# Substitutions in a minibinder against S-adenosylmethionine decarboxylase

The starting design is a 67-residue minibinder that lays its first and third helices across a β-sheet of bacterial S-adenosylmethionine decarboxylase, an enzyme of polyamine synthesis. All structures and outcomes described here are computed, and none has been tested experimentally.

Target sequence: MGSALRLTDLMCGGGLTLATTIFNTMVVHHHTILIATVRRPSAKIECGDLEQFLHRLVKRIGMQELFKPIAIHGKYGFTGIVGIVTSHIAFHYFEEDHTLHFDVYSCKPYDIDTLLKFIDEYWGIEHGEILFVDRETLFDVKRYSYSAGRLAEVR

Starting design: SLFDSPRIEFYFRKYLEDLRDLFDDFFDNGDLDDYFDDDGDDSPELVAQVFFQVFLDSKLIYNLLRR

Predicted complex (target, then binder):
């Protein structure tokens, strides 16, 4: 049963019959961690825009929201979070030095290049460093850099 | 590297403070009923679970970055 069964059916609690049918389908535990300096001025950032950004990001990477995204302007900057089935997206932007921490954890595969380009569209990544962590093995980490719209693996 | 910077502990600590403040503000404010109306897919328990998962994963990330 190697058909293109949706991994989200397993993670979203799809029908028991469907889960049984794709029982041999491997789930992943992919965690992308970005730290970046961004160009977007702090004055151009609003919580409603951040919530809509998260909503659009979830759709762009092919995931399903568990709840409406939540963003707040806190003491040190902006923090946003959205749940996706047994997974999450969270970020924190530090106003002091325009640094973005961004986390995407999913049990369904997603394209890192698509993710980073979408983040870049809103935030304006000047320079980013990425750890891609396969949490099933815990310590298989791939490193990337992002600048000038390009994602490159770092050896 | 940004991941090797001594500032990473400072960023992580501030992030956890803001995340806790977001959680407290979201669940201690009196308008939870407006956010979790009966015709949505949202639930307070599910949101709380995701906040908890993010908090734990942030500690995991911090430990990875310390190495």
């Amino acid at each position: 049963m190697g058909s293109a069964l949706r991994l989200t059916d397993l993670m979203c609690g799809g029908g028991l019959t469907l889960a049984t049918t794709i029982f041999n389908t491997m789930v992943v535990h992919h965690h992308t961690i970005l730290i970046a300096t961004v160009r977007r001025p702090s004055a151009k950032i609003e919580c409603g825009d951040l919530e809509q950004f998260l909503h659009r990001l979830v759709k762009r990477i092919g995931m399903q929201e568990l709840f409406k995204p939540i963003a707040i302007h806190g003491k040190y900057g902006f923090t946003g979070i959205v749940g996706i089935v047994t997974s999450h997206i969270a970020f924190h932007y530090f106003e002091e030095d325009h640094t973005l921490h961004f986390d995407v954890y999913s049990c369904k595969p997603y394209d890192i290049d698509t993710l980073l380009k979408f983040i870049d569209e809103y935030w304006g990544i000047e320079h980013g460093e990425i750890l891609f962590v396969d949490r099933e093995t815990l310590f298989d980490v791939k490193r990337y850099s992002y600048s000038a719209g390009r994602l490159a693996e770092v050896r | 590297s940004l991941f090797d910077s001594p500032r990473i502990e400072f960023y992580f600590r501030k992030y956890l403070e803001d995340l806790r403040d977001l959680f407290d503000d979201f669940f201690d404010n009196g308008d939870l009923d407006d956010y979790f109306d009966d015709d949505g897919d949202d639930s307070p328990e599910l949101v709380a679970q995701v906040f908890f998962q993010v908090f734990l994963d942030s500690k995991l990330i911090y430990n990875l970055l310390r190495r």

Near the binder's N-terminus, L2 and F3 rest against target I35 and E129. Helix 1 crosses the sheet, with Y11 against target F94 and H101, and Y15 and D18 at target H92. The short second helix places Y35 beside target K68 and I70. Helix 3 runs from target L66 and F67 past target H88 to target I33.

Each mutant is compared with the working design, the best one so far. Target residues are labelled as such, and all others belong to the binder.

## 1. F3L, L19I and V54A

The combination of F3L, L19I and V54A is predicted to destabilize the complex. In the starting design, F3 covers a largely hydrophobic patch including target I33, I35 and L131, L19 in helix 1 grazes target T79, and V54 in helix 3 meets target I81, H88 and A90. The mutant cannot be placed reliably, so its contacts offer no explanation. The starting design is retained.

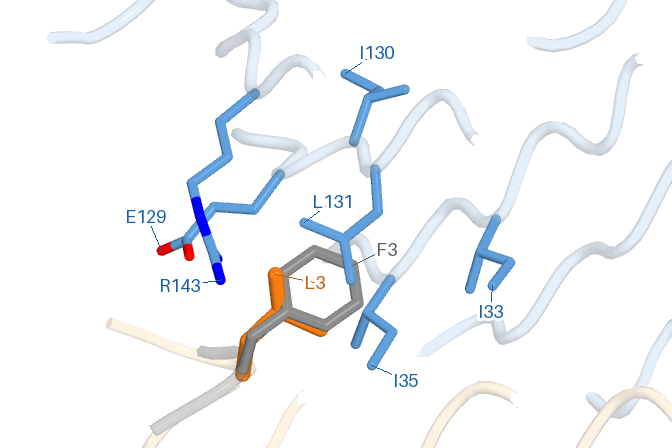
F3L near target I33, I35 and L131, with the old side chain in gray, the new one in orange and target residues in blue. Throughout, dashed lines are the polar contacts of just the one model drawn; the discussion ignores those that don't recur across predictions.

## 2. F3Y, I8A and D57S

F3Y, I8A and D57S together are predicted to impair binding, and are discarded. Tyrosine adds a hydroxyl at the N-terminal hydrophobic patch, and alanine removes most of the helix 1 side chain that touches target I35. Serine in helix 3 cannot reproduce the salt bridge from D57 to target R135. Any of these could contribute, but the model again gives no dependable placement.

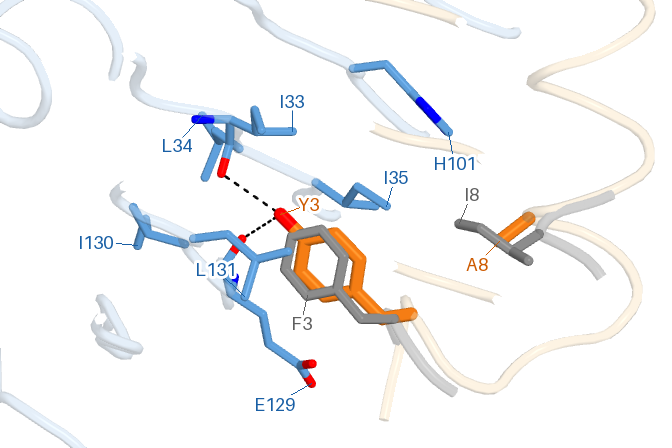
F3Y and I8A beside target I33, I35 and L131.

## 3. F26L and D57N

F26L with D57N is predicted to be tolerated, with no clear gain. The smaller leucine in helix 1 keeps only a marginal contact with target I70, and Y35 loses its hydrogen bond to the backbone of target K68. N57 stays against target H31 and H88 and replaces the salt bridge to target R135 with a hydrogen bond, suggesting that the charge is dispensable. The working design is unchanged.

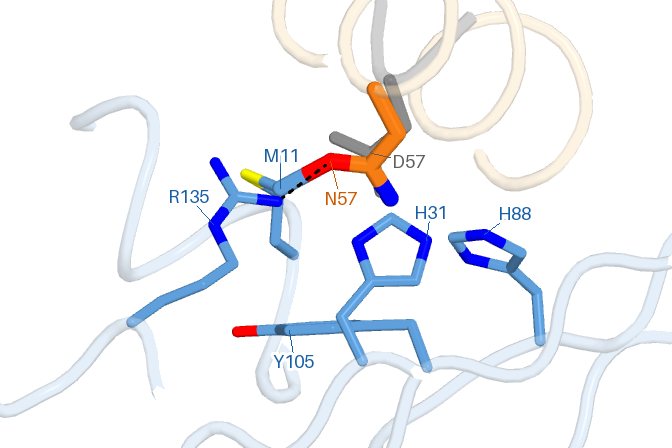
D57N among target H31, H88 and R135.

## 4. D41E, L46K and L60F

The mutant carrying D41E, L46K and L60F is predicted to bind about as well as the working design, and is not adopted. Loop residue 41 loses its faint contact with target L66, while K46 in helix 3 still touches that leucine, probably through its aliphatic stem. F60 reaches target V133, R135 and F139, where L60 only brushes the arginine. This added coverage brings no net benefit, and the Y35 hydrogen bond is again lost.

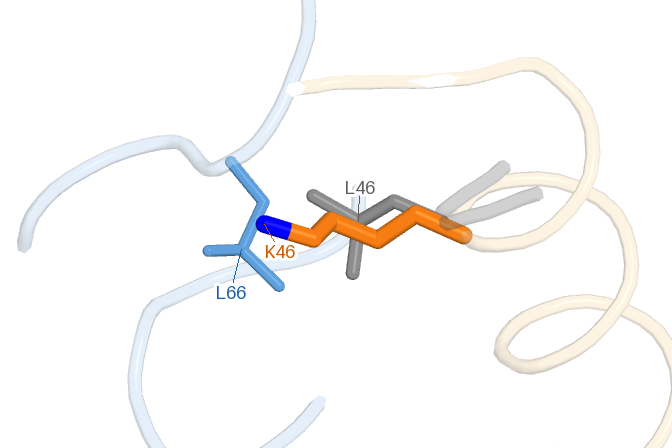
L46K next to target L66.

## 5. L2I and L19I

L2I and L19I are jointly predicted to be neutral, so neither is kept. I2 preserves the contacts with target I35 and E129, including a backbone hydrogen bond that needs no particular side chain. I19 remains at the fringe of target T79. Polar contacts shift elsewhere, but the two leucine isomers appear interchangeable at these sites.

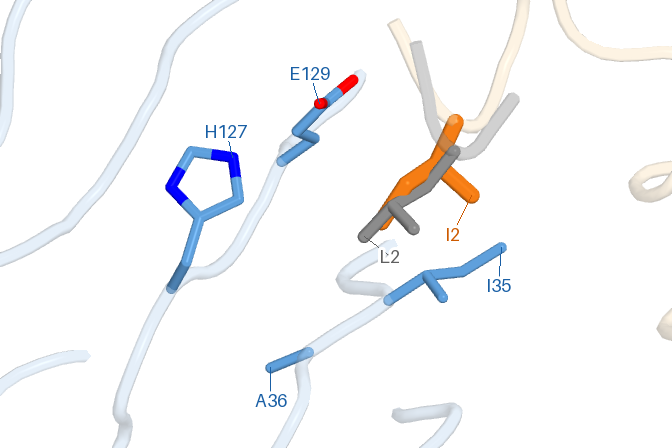
L2I alongside target I35, A36, H127 and E129.

## 6. Y11R, F36L and V54A

Y11R, F36L and V54A together are predicted to improve binding. R11 keeps the tyrosine's contacts with target F94, T99 and H101, and exchanges a hydrogen bond to target D97 for a salt bridge. Arginine plausibly suits this site because its long stem can lie against the rings while its charged tip reaches the acid.

In the loop after helix 2, L36 touches target F67, whereas F36 has no persistent partner. A54 retains only target H88, while Y15 gains contact with target A90 and a hydrogen bond to its backbone. No substitution can be credited alone, and all three enter the working design.

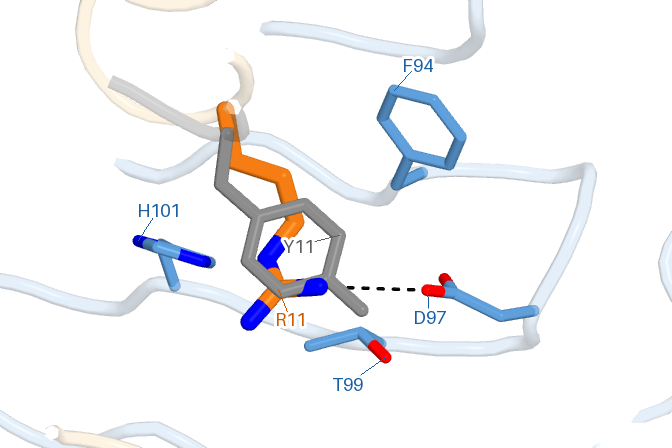
Y11R with target F94, D97, T99 and H101.

## 7. D21E and R67Y

The pair D21E and R67Y is predicted to leave the stability of the complex essentially unchanged. The longer glutamate in helix 1 makes fuller contact with target I72, but a carboxylate probably gains little from a hydrophobic neighbor. The C-terminal residue has no lasting contact as either arginine or tyrosine. The pair is set aside.

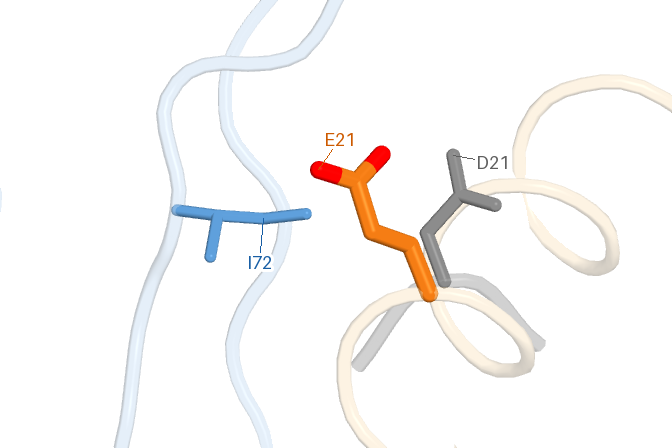
D21E beside target I72.

## 8. F3L, Y35H and A54Q

F3L, Y35H and A54Q are predicted to be tolerated as a group, without improving on the working design, which stays. L3 holds target I35 and L131 but loses target I33 and I130. H35 remains against target I70 and makes a backbone hydrogen bond with target K68. Q54 hydrogen-bonds to target H88 and D103, while Y15 loses its contacts with target A90, so gains and losses may cancel.

Each substitution of mutant 1 has now appeared in a mutant that fares no worse than its parent. That first result therefore seems to depend on the combination or its background.

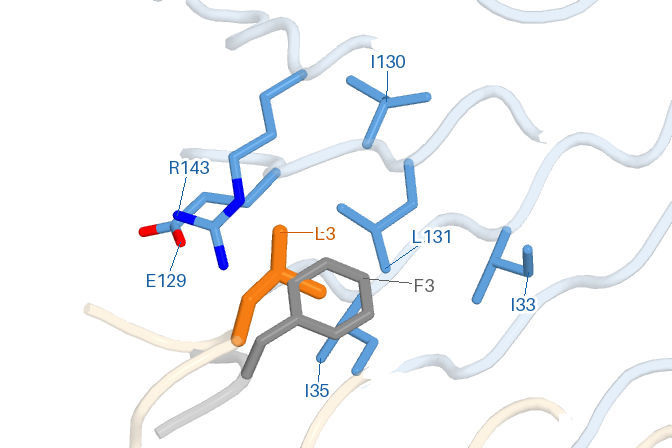
F3L near target I33, I35, E129 and L131.

## 9. D25K and D37V

D25K with D37V is predicted to stabilize the complex. Neither aspartate has a persistent target contact. K25 in helix 1 now lies against target I70, and V37 in the loop meets target F67, although D34 loses a backbone hydrogen bond to target K68. Covering these hydrophobic residues may help, as may removing negative charge from a very acidic stretch of the binder. This mutant becomes the working design.

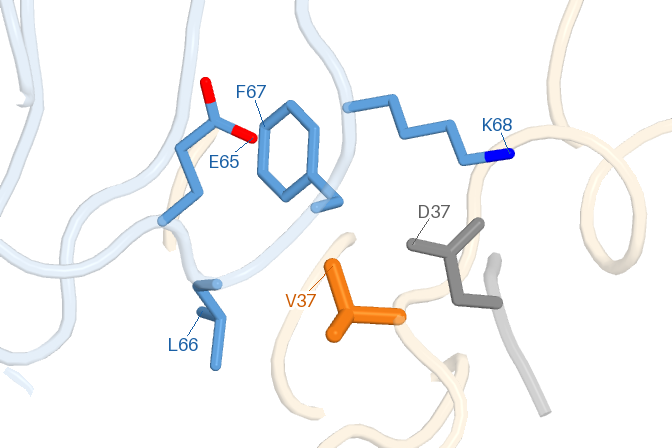
D37V by target E65, L66, F67 and K68, with the old binder superposed on the new pose.

## 10. D18F and V37E

Introducing D18F and V37E is predicted to be damaging. D18 in helix 1 hydrogen-bonds to target T79 and H92. Phenylalanine touches both, along with target Y76 and F94, but cannot make those bonds, and F10 and K14 lose contact with target Y76. E37 gives up target F67 and returns an acid to the loop. Either change could account for the outcome, and both are rejected.

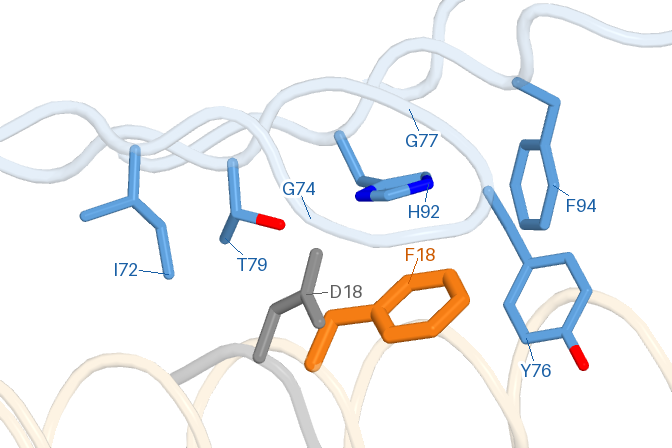
D18F among target Y76, T79, H92 and F94.

## 11. L36Q and L56V

L36Q and L56V together are predicted to have little effect on binding, and are not retained. Both leucines are peripheral in the working design, with L36 skimming target K68 and L56 in helix 3 skimming target L7. Neither replacement keeps a regular contact. V37 also loses target F67, which suggests that this contact alone does not explain mutants 9 and 10.

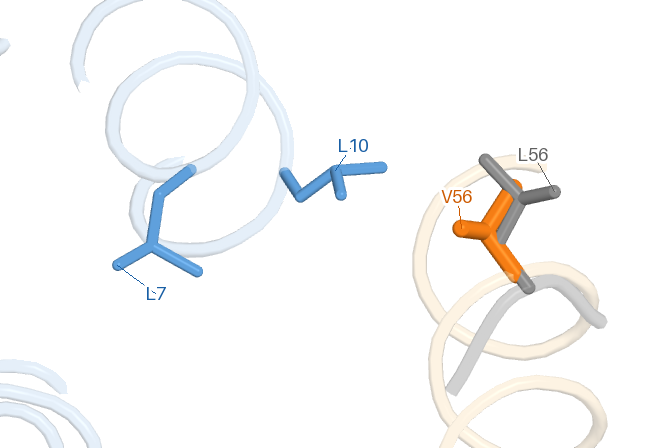
L56V near target L7 and L10.

## 12. K14R, D18F and V47P

The set K14R, D18F and V47P is predicted to destabilize the complex severely, and the working design stands. R14 in helix 1 touches target Y76 and F94 as lysine does, while F18 again forfeits the hydrogen bonds to target T79 and H92. P47 still meets target F67, but proline lacks a backbone NH and may disturb helix 3. The recurrence of D18F in a poorer mutant points to a role for those hydrogen bonds, without isolating it.

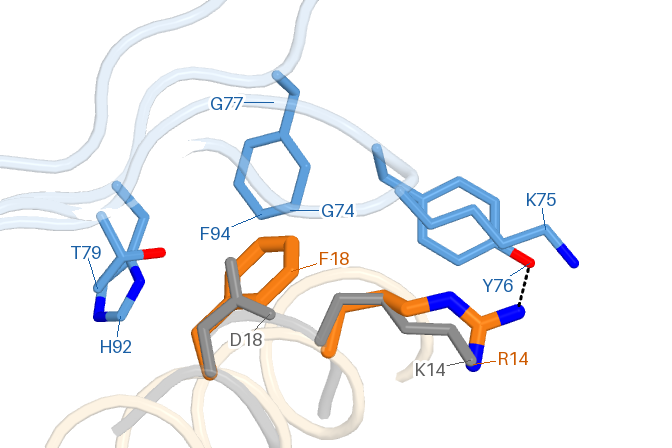
D18F and K14R around target Y76, T79, H92 and F94.

## 13. V37M, D42E and V47I

Combining V37M, D42E and V47I is predicted to be advantageous. Where V37 touches only target F67, the long, flexible methionine extends along the target loop from E65 to K68. E42, in the loop before helix 3, rests more fully against target L66, and I47 keeps target F67 with a slightly larger side chain. D38 also gains a salt bridge to target K68. Closer coverage of this loop is a likely shared explanation, and all three substitutions are carried forward.

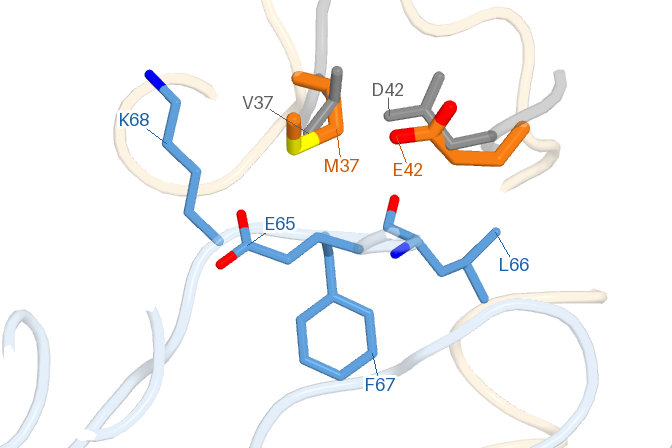
V37M and D42E along target E65, L66, F67 and K68.

## 14. K14R, L19M and F26Y

Three substitutions in helix 1, K14R, L19M and F26Y, are predicted to impair binding strongly. R14 gains a hydrogen bond to target Y76 but leaves target F94. M19 adds target T79 to the existing contact with target I81, while Y15 loses contact with target A90. Y26 keeps target I70 but loses target F67, perhaps because its hydroxyl fits this hydrophobic site poorly.

These modest shifts do not readily explain so large an effect. K14R is common to mutants 12 and 14, which makes it suspect, though it is never tested alone. None of the three is kept.

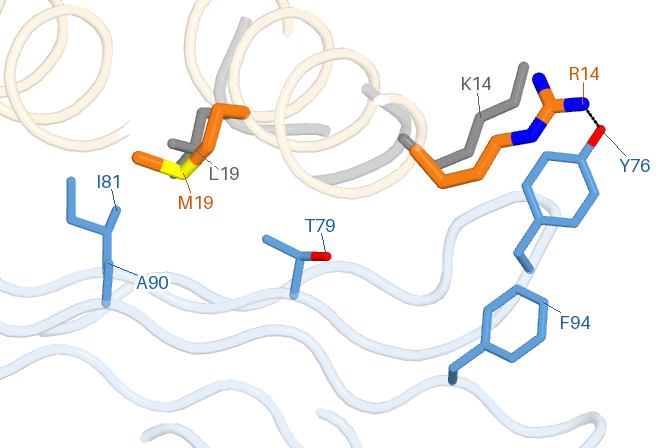
K14R and L19M near target Y76, T79, I81 and F94.

## 15. F10L, L36A and I47L

F10L, L36A and I47L are together predicted to be damaging, and are dropped. Leucine at position 10 in helix 1 loses the aromatic contact with target Y76. A36 gives up only a marginal contact with target K68, and L47 still touches target F67. Along helix 1, R7 loses its salt bridge to target E96, F12 leaves target H101 and Y15 leaves target T79, although E17 gains a hydrogen bond to target Y76. The helix may be less well seated overall.

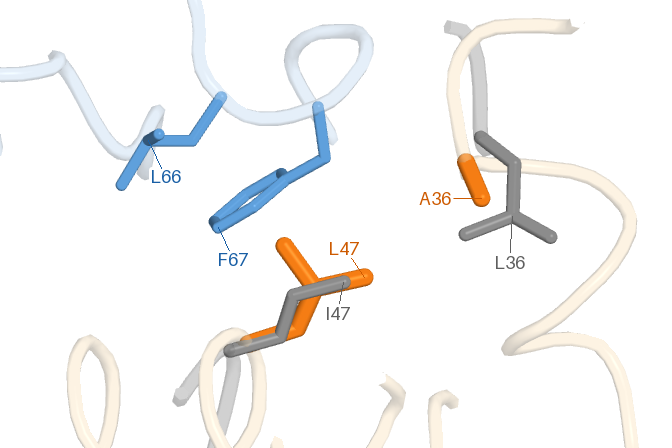
I47L and L36A near target L66 and F67.

## 16. Y35L and E42V

Y35L with E42V is predicted to destabilize the complex, so the working design is unchanged. L35 preserves the backbone hydrogen bond with target K68 and the contact with target I70, but lacks the tyrosine's wider contact with target K68 and P69. Nearby, K25 loses target I70 and F26 loses target F67. V42 still touches target L66. Since histidine is tolerated at position 35 in mutant 8, a flat ring may help organize this corner, though E42V could also contribute.

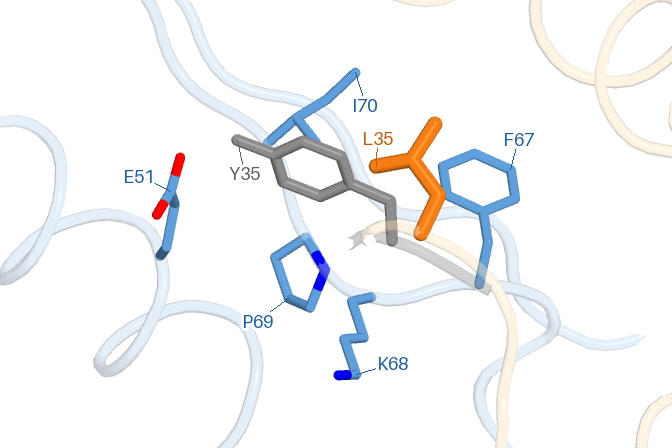
Y35L beside target F67, K68, P69 and I70.

## 17. D57N and I61T

D57N and I61T, both in helix 3, are predicted to improve binding. N57 stays against target H31 and H88 without the salt bridge to target R135. T61 leaves target H31, keeps target I33 and hydrogen-bonds to target R135, so threonine seems suited to this boundary between hydrophobic and polar surface. R11 also gains a hydrogen bond to target T99, Q53 bonds to the backbone of target T86, and L64 meets target V141.

D57N brings no net gain in mutant 3, which hints at a role for T61 or the pairing, although the backgrounds differ. Both substitutions are kept.

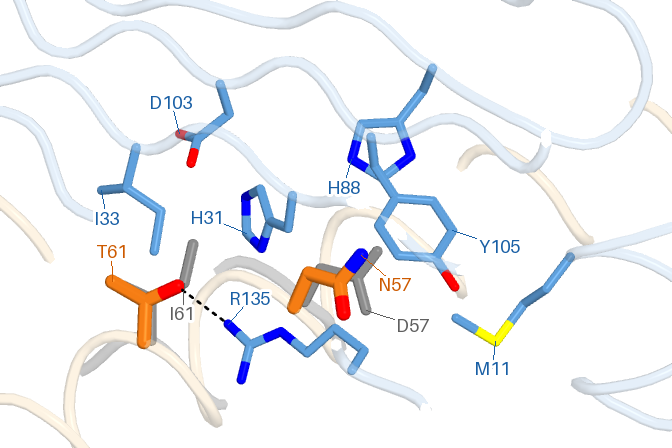
D57N and I61T among target H31, I33, H88 and R135.

## The final design and the target's preferences

Mutant 17 is the best design overall. It is predicted to bind far better than the starting design, with a confidently modelled interface, and it carries Y11R, D25K, F36L, D37M, D42E, V47I, V54A, D57N and I61T.

Final design: SLFDSPRIEFRFRKYLEDLRDLFDKFFDNGDLDDYLMDDGDESPELIAQVFFQAFLNSKLTYNLLRR

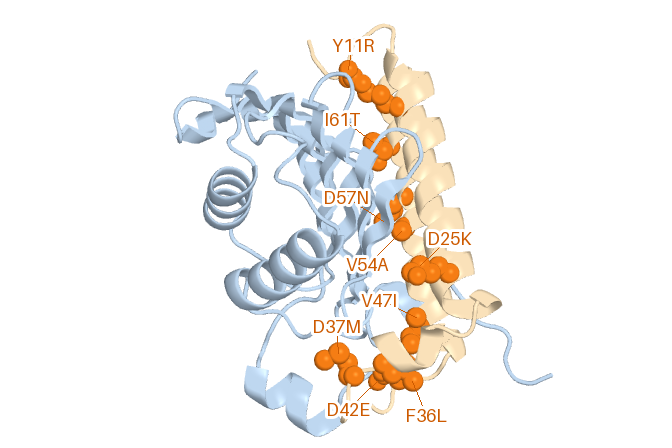
The whole final complex, with the target in pale blue, the binder in pale orange and side chains that differ from the start as orange spheres.

Because substitutions are always tested in groups, preferences at single positions remain inferences. The predictions favor hydrophobic residues at positions 2 and 3 over target I35 and its neighbors. Along helix 1, they favor F10 and K14 against target Y76, arginine at position 11 to reach target D97, and aspartate at position 18 to hydrogen-bond with target T79 and H92. Y15 and L22, which are never varied, also cover much of the sheet.

Around target L66, F67 and I70, the favored side chains offer nonpolar surface: the stems of K25 and E42, the rings of F26 and Y35, and the hydrophobic M37 and I47. Near target H88 and R135, small or neutral polar residues serve, as in A54, N57 and T61.

The predictions argue against combinations that put phenylalanine at position 18, arginine at 14, an acid at 37 or proline at 47, or that remove the ring at 10 or 35. Added contact at peripheral positions such as 21 and 60 brings no evident gain.